Sequential edits to a 74-residue helical minibinder against a bacterial Head-tail adaptor protein

The target was the Head-tail adaptor protein from Eubacteriales, possibly a single domain of it. Proteins of this family help join the DNA-filled head of a tailed phage to its tail.

Target sequence: MIHIGSDFAIWKKHIVSAEGEYLGAQNVGESFIAYERELTRRTERNVIPGTTSTVSEATVALVTSDNIASKIEADDTVIWRNTSYTVLGTSCERKKGGYMFQKSYLIYLQG

The starting design was a minibinder of 74 residues, built from helices that are numbered here from its N terminus.

Starting design: SIKELRKLVKRAYKQYGGDEDLVVQAAAAVIKELYRALGKGKESAKKVSKAANRNDVKEIKKLYKKAVREVESQ

Predicted starting complex, target first:
Amino acid sequence: MIHIGSDFAIWKKHIVSAEGEYLGAQNVGESFIAYERELTRRTERNVIPGTTSTVSEATVALVTSDNIASKIEADDTVIWRNTSYTVLGTSCERKKGGYMFQKSYLIYLQG
Amino acid sequence: SIKELRKLVKRAYKQYGGDEDLVVQAAAAVIKELYRALGKGKESAKKVSKAANRNDVKEIKKLYKKAVREVESQ
């Protein structure tokens, strides 16, 4: 379902040296459709799954149903509305009520 | 829903028109959403992503036309 306010985001994987040092983002990205979710006070203190970061550190949170989001990792770049953001982390949501085939991903971005 | 997707296609051409890689990726994203609206999202996404990653413009155009026809036939 296309949400009002949906737009294209561009995902670019981070590049690291053989020693693990961050070198930047790849030049060519992959596009997906997303929309912004309002970050609420109730969720701001939650730890982003698989990271040491909290939701309060995010400037923007995107929601997408595109499974490409399962490949997006911390330190990747997401371009949204002409601004380049660093990915803090992602989480997967399932809607309560038994929609097994409907997954949403949250992508937390820091500007 | 289809109306919003058509707006996104138009924006992709305006925004990325000089960059074929980005236009192809944007079109692929739209095709995936069209098939999600049809309830066929998982199987079609793989085929669409493969075509987009190899810049197969012909296949992407074919997949887009097919997806639009299927949505409009409902």

The starting design had no settled place on the target: the model gave no pose that could be trusted, so no contact could be assigned to any of its side chains. Every statement about binding below, like every structure, was computed by a prediction model and not measured in a laboratory. Edits were tried in sequence, each on the running best, which at the outset was the starting design itself.

The first mutant carried A26M and A29G, both in helix 2. It was less likely to bind than the starting design, by the model, and was set aside. The first edit put a long, flexible, greasy side chain in place of a methyl group, while the second removed a methyl group altogether. Neither version was placed reliably, so contacts could not explain the result. Glycine does loosen helices, which may have counted against the pair.

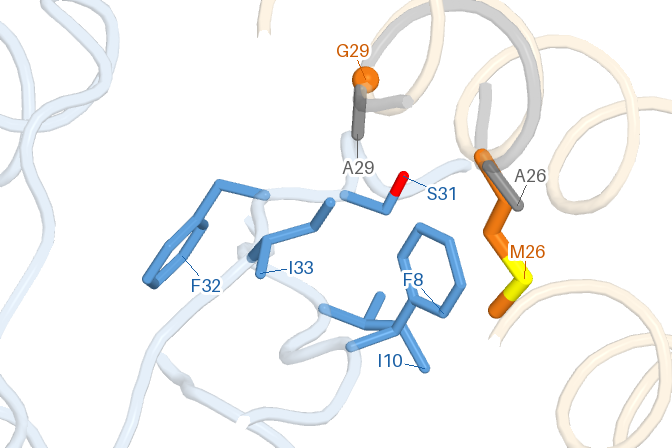
Close-up of A26M and A29G, with the old side chains in gray, the new ones in orange and target residues Phe8, Ile10, Ser31, Phe32 and Ile33 in blue. Each close-up shows one of several predicted models, with close polar atoms joined by dashes; the text follows the consensus of the predictions, so the two can differ.

The next mutant combined D21A, near the start of helix 2, with E33K, further along the same helix. By the model it too was less likely to bind than the starting design, which stayed the running best. One edit erased a negative charge and the other turned a negative charge positive, so the binder became more basic overall. With no dependable pose before or after, the two effects could not be separated or tied to a contact.

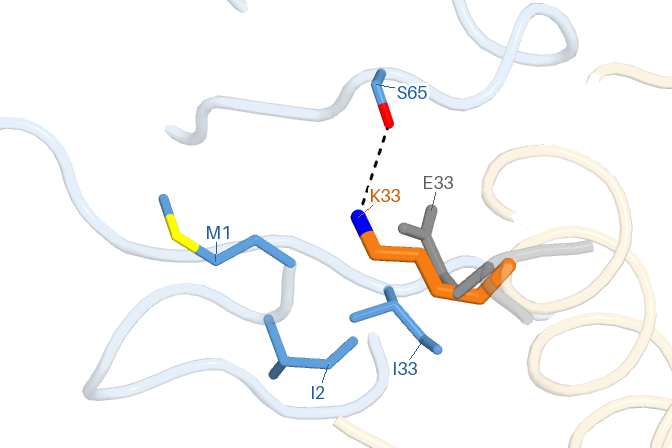
Close-up of E33K, with target residues Met1, Ile2, Ile33 and Ser65.

R36E was then tried alone, towards the end of helix 2. The mutant was less likely to bind, by the model, and was not kept. The edit replaced a long, positively charged side chain with a shorter, negative one. No trustworthy contact was seen for either residue, but the loss of a positive charge is a plausible cause, since it was the only change made.

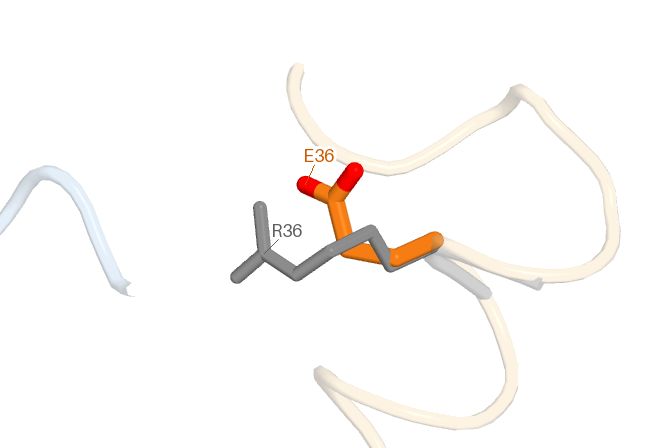
Close-up of R36E, with the old binder laid onto the new pose and no target residue close enough to be drawn.

Another mutant joined A12V in helix 1 to A26K and R36E in helix 2. The model rated it less likely to bind than the starting design, and it was dropped. Valine added a little greasy bulk at position 12, lysine brought a long charged chain to position 26, and position 36 again became negative. R36E had already been unfavorable by itself, so it may have contributed here, but the shares of the other two edits stayed unknown. The binder again had no reliable placement.

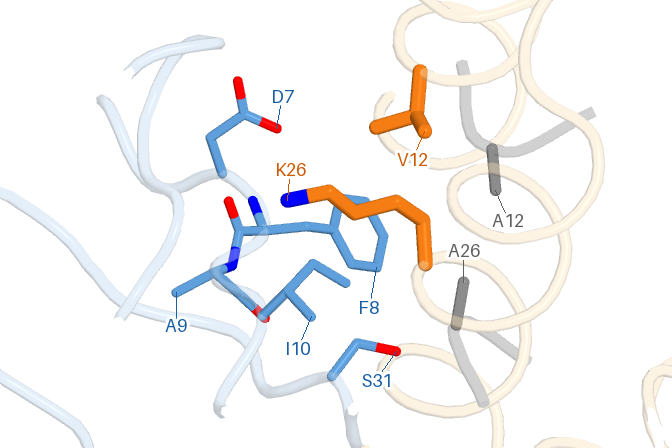
Close-up of A12V and A26K, with target residues Asp7, Phe8, Ala9, Ile10 and Ser31.

Three edits came together in the following mutant: R11Y in helix 1, and A26F and E33K in helix 2. This combination was less likely to bind, by the model, and the starting design was retained. Two of the edits introduced aromatic rings, one of them at the cost of a positive charge, and the third reversed a charge. No pose was firm enough to show what either ring touched, and the contacts therefore gave no explanation.

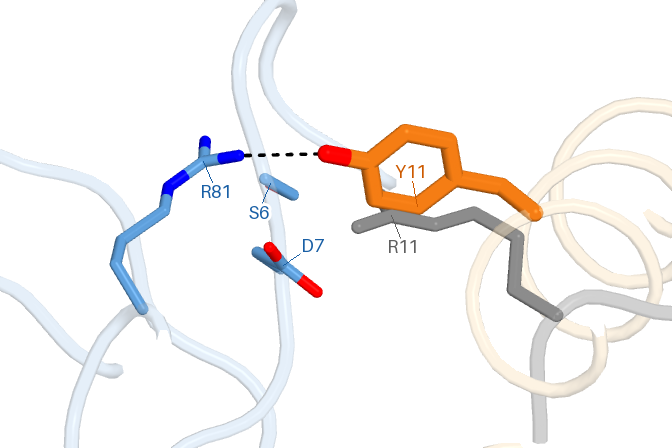
Close-up of R11Y, with target residues Ser6, Asp7 and Arg81.

Q25E and V30S, both in helix 2, were next combined with K62R in helix 4. Again the mutant was less likely to bind than the running best, by the model, and it was discarded. Position 25 gained a negative charge, position 30 exchanged a greasy side chain for a small polar one, and position 62 kept its positive charge. Losing greasy surface at position 30 may have hurt, though no confident contact was available to support that.

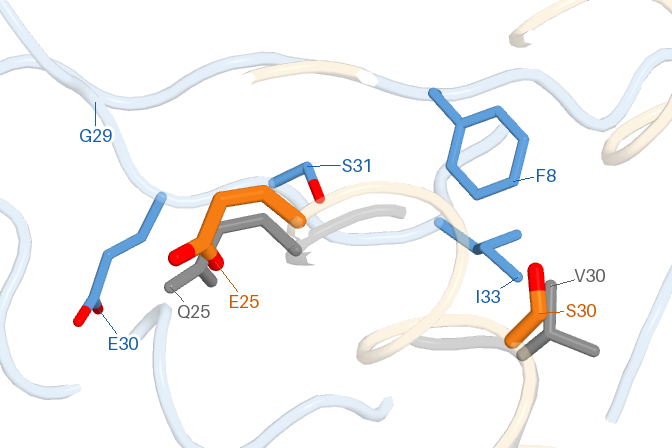
Close-up of Q25E and V30S, with target residues Phe8, Gly29, Glu30, Ser31 and Ile33.

A29Y, a single edit in helix 2, replaced a methyl group with a large aromatic side chain carrying a hydroxyl. The mutant was less likely to bind, by the model, so alanine was kept. Neither residue had a dependable contact. Because nothing else was changed, the added bulk is the likeliest culprit, but this remains an inference.

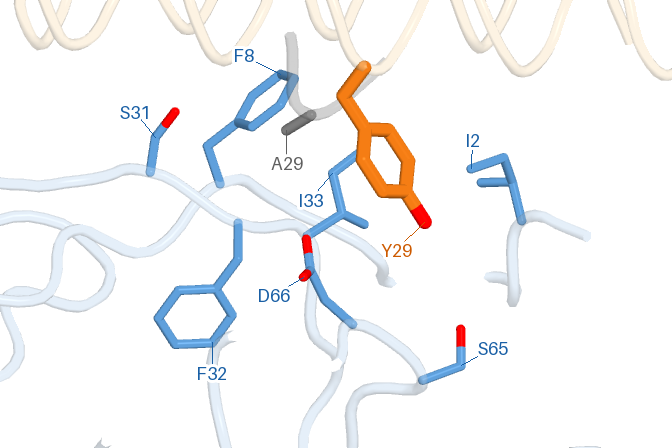
Close-up of A29Y, with target residues Ile2, Phe8, Ser31, Phe32, Ile33, Ser65 and Asp66.

The next mutant held Q15N and Y16I, at the end of helix 1, and R36S in helix 2. It was less likely to bind than the starting design, by the model, and went no further. Asparagine shortened the polar chain at position 15, isoleucine removed the ring and hydroxyl at position 16, and serine removed the charge at position 36. That last loss fits the earlier result for R36E, but three edits were made at once and no firm pose showed which of them mattered.

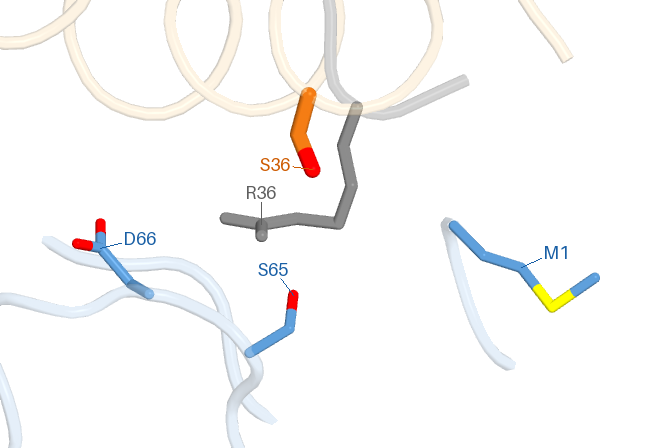
Close-up of R36S, with target residues Met1, Ser65 and Asp66.

A26M was then made alone, on the starting design. This mutant was much more likely to bind, by the model, and became the running best. For the first time the binder had a trustworthy pose, in which Met26 lay against the target's Phe8, Ile10 and Ser31. A longer greasy side chain probably covered Phe8 and Ile10 in a way that alanine's methyl group could not. The comparison with the first mutant, which differed only by A29G, also implies that glycine at position 29 was costly.

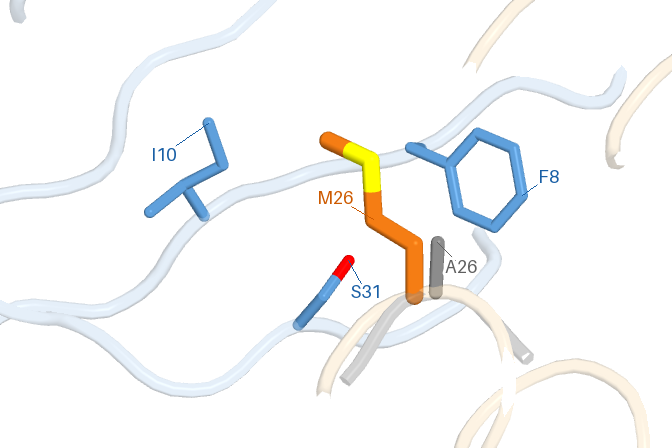
Close-up of A26M, with target residues Phe8, Ile10 and Ser31.

On this new background, E20Q and D21Q were combined with M26I, all in helix 2. The mutant was less likely to bind than the running best, by the model, and was rejected. Met26 had rested on the target's Phe8, Ile10 and Ser31, and Asp21 on its Val28; neither replacement held a steady contact, and position 20 had none in either version. Isoleucine is greasy but shorter than methionine, which may be why it reached less, although the trial did not isolate it.

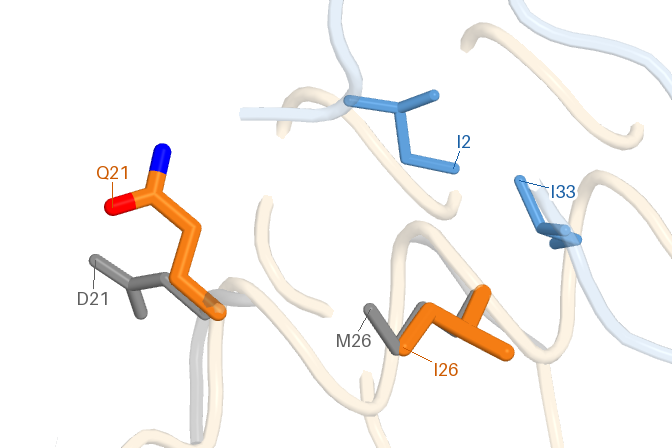
Close-up of D21Q and M26I, with the old binder laid onto the new pose and target residues Ile2 and Ile33.

K32E reversed a charge in the middle of helix 2. By the model, the mutant was far less likely to bind, and Lys32 was kept. In the running best, Lys32 lay against the target's Asp66 and formed a salt bridge with it. With glutamate there, the confident pose was lost. Two negative side chains should repel each other, and as this was the only edit, that is the most direct reading.

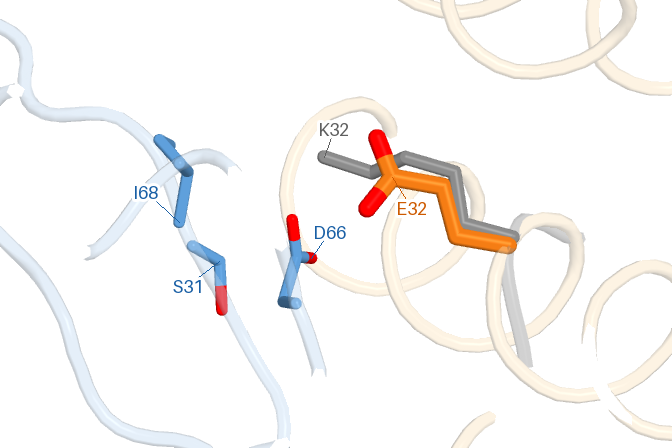
Close-up of K32E, with the variant laid onto the earlier design's pose and target residues Ser31, Asp66 and Ile68.

K10R, in helix 1, swapped one positively charged side chain for another. The mutant was about as likely to bind as the running best, by the model, and the edit was not carried forward. Neither Lys10 nor Arg10 had a steady contact with the target. A conservative change away from the interface would be expected to matter little.

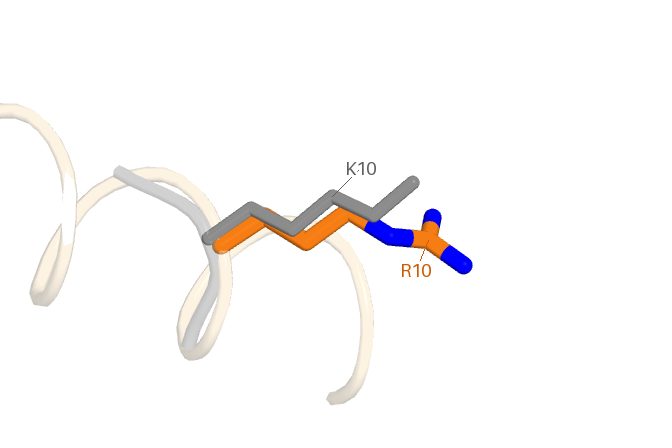
Close-up of K10R, with no target residue close enough to be drawn.

Three edits in helix 2 followed together: D21E, L22V and M26L. The mutant was less likely to bind, by the model, and the running best stood. Glu21 stayed against the target's Val28, as Asp21 had. Val22 gave up Leu22's contact with Ile10 and only grazed Val28, while Leu26 kept Phe8 but lost Ile10 and Ser31. Leu8 gained a contact with Ser6 and Ala29 one with Ser31. The shorter greasy chains at positions 22 and 26 probably covered Ile10 less well, though their effects could not be told apart.

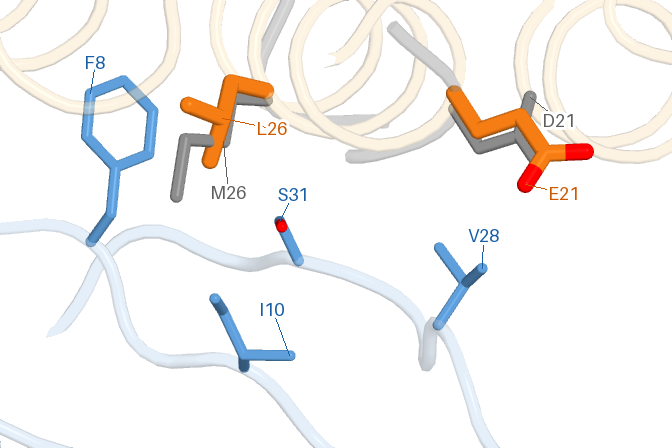
Close-up of D21E and M26L, with target residues Phe8, Ile10, Val28 and Ser31.

E4L in helix 1 was then paired with Q25S and K32E in helix 2. This mutant was far less likely to bind than the running best, by the model, and was abandoned. Leu4 rested on the target's Ile2 just as Glu4 had. Gln25 had lain against Glu30, whereas Ser25 hydrogen-bonded to both the side chain and the backbone of Ser31. Glu32 lost the salt bridge and merely brushed Asp66, and the whole pose shifted. Since K32E had been just as harmful alone, the same charge clash probably weighed heavily here.

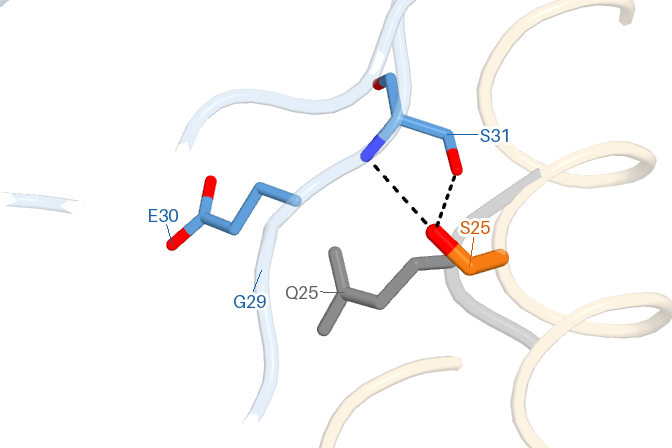
Close-up of Q25S, with target residues Gly29, Glu30 and Ser31.

The next mutant joined M26F in helix 2 to S49Q in helix 3. It was more likely to bind, by the model, and replaced the running best. Phe26 occupied the same ground as Met26, against the target's Phe8, Ile10 and Ser31. Ser49 had touched nothing steadily, but Gln49 lay along Glu30. Elsewhere, Tyr16 gained a hydrogen bond to Asn82, Asn53 one to Glu30, and Ala29 a contact with Ser31. An aromatic ring suits a greasy patch containing Phe8, and a longer polar chain can reach Glu30, but the gain belongs to the pair.

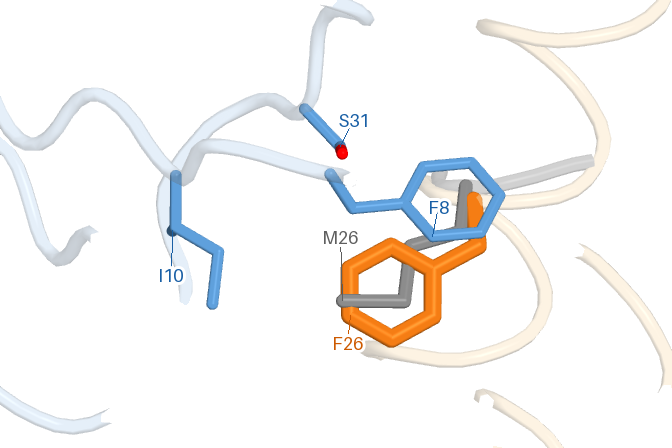
Close-up of M26F, with target residues Phe8, Ile10 and Ser31.

V9L in helix 1, D21Q in helix 2 and E43D in helix 3 were introduced together. The resulting mutant was more likely to bind than its parent, by the model, and became the running best. Leu9 only just met the target's Phe8, where Val9 had made no steady contact. Gln21 lay against Val28 as Asp21 had, now without a charge, and position 43 touched nothing before or after. These small differences do not really explain the improvement, and no single edit can be credited.

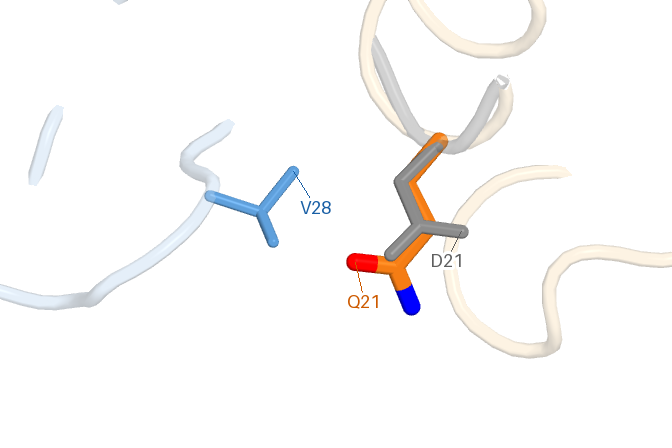
Close-up of D21Q, with target residue Val28.

Y16R, at the end of helix 1, was tested alone. The mutant was far less likely to bind, by the model, and Tyr16 was retained. The tyrosine had hydrogen-bonded to the target's Asn82; Arg16 held no steady contact. Gln49 gained a hydrogen bond to Glu30, but Leu8 lost Asp7, Gln21 lost Val28 and Leu22 lost Ile10. Losing the tyrosine's anchor probably disturbed the surrounding fit.

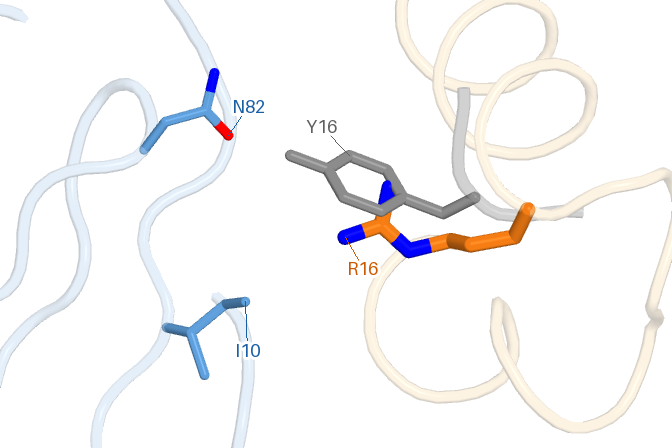
Close-up of Y16R, with target residues Ile10 and Asn82.

F26W enlarged the aromatic side chain at the center of the helix 2 contact. By the model, this mutant was far less likely to bind than the running best, and it was turned down. Phe26 had covered the target's Phe8, Ile10 and Ser31, but with Trp26 no reliable pose remained. Both side chains are aromatic, so the extra size of tryptophan is the likelier problem.

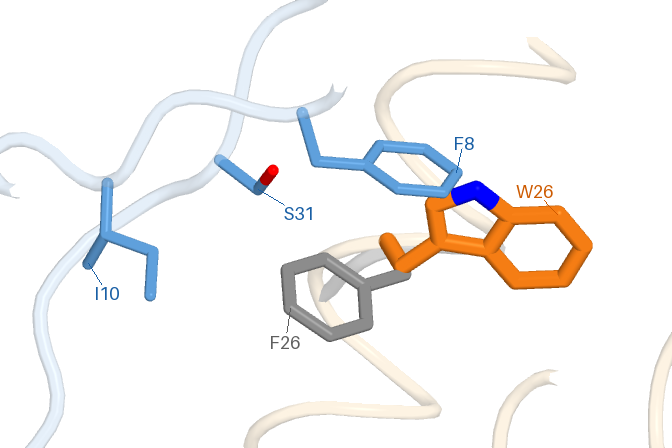
Close-up of F26W, with the variant laid onto the earlier design's pose and target residues Phe8, Ile10 and Ser31.

Y13E in helix 1, L22V in helix 2 and A51I in helix 3 made up another mutant. It was about as likely to bind as the running best, by the model, and was not adopted. Positions 13 and 51 had no steady contact in either version. Val22 only skimmed the target's Ile10 and Val28, where Leu22 had rested firmly on Ile10, and Ala29 lost its contact with Ser31. These losses had little net effect on the prediction, for reasons the contacts do not show.

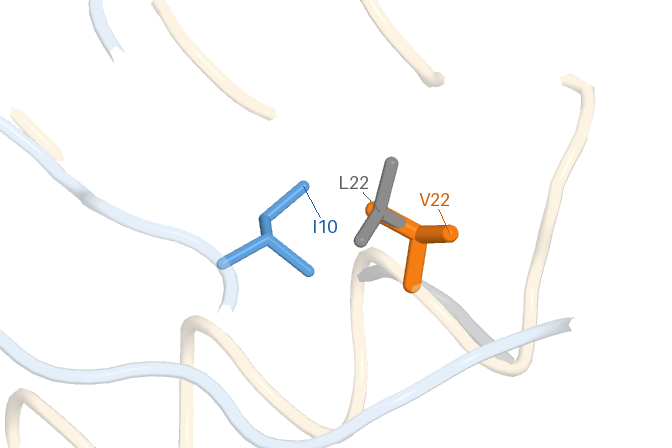
Close-up of L22V, with target residue Ile10.

That was the last trial, and the overall best was the mutant that had brought in V9L, D21Q and E43D. Relative to the starting design it carried V9L, D21Q, A26F, E43D and S49Q, and it was much more likely to bind, by the model, with a confident pose.

Final design: SIKELRKLLKRAYKQYGGDEQLVVQFAAAVIKELYRALGKGKDSAKKVQKAANRNDVKEIKKLYKKAVREVESQ

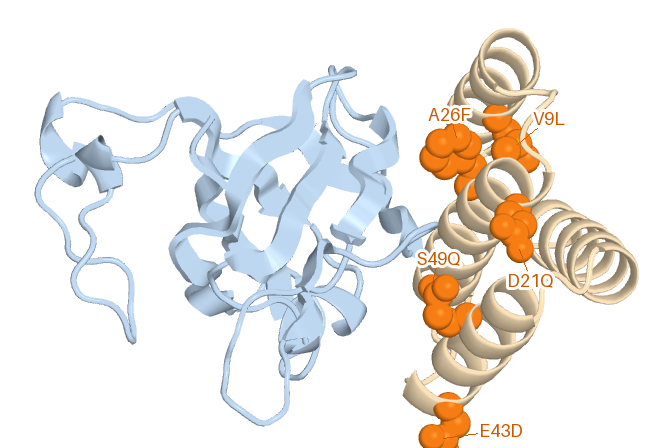
The whole final complex, with the target in pale blue, the binder in pale orange and the side chains that differ from the starting design as orange spheres.

What the predictions favored was a greasy center framed by polar and charged contacts. Position 26 carried that center, against the target's Phe8, Ile10 and Ser31. Methionine there was enough to give a confident pose, and phenylalanine belonged to the better designs. Tryptophan was too much, while isoleucine and leucine appeared only in weaker combinations. Around it, Leu8 and Ala12 met Phe8, Leu22 met Ile10, and Val30 also met Phe8. These positions call for greasy side chains of fitting size, though valine at position 22 was tolerated in one combination. Position 29, against Phe8, Ser31 and Phe32, favored small alanine: tyrosine was unfavorable alone, and glycine appeared to cancel the benefit of Met26.

Position 32 needs a positive charge for the target's Asp66, and glutamate there should be avoided. Arg36 lay beside Ser65 and Asp66, and its replacement by glutamate alone was unfavorable, so a positive side chain is the safer choice. Tyr16 should be kept for its hydrogen bond to Asn82, since arginine did not replace it. At the target's Glu30, uncharged polar side chains such as Gln49 and Asn53 looked suitable, although S49Q was never tested alone. Gln21 sat well against Val28, but its own contribution is equally unresolved. Glu33 lay against Ile33, and lysine there occurred only in weaker combinations, which is reason for caution and not proof of harm. Position 10, away from the contacts, accepted either lysine or arginine. For a new binder to this surface, the predictions favor filling the patch around Phe8 and Ile10 without overfilling it, and keeping positive charge opposite Asp66.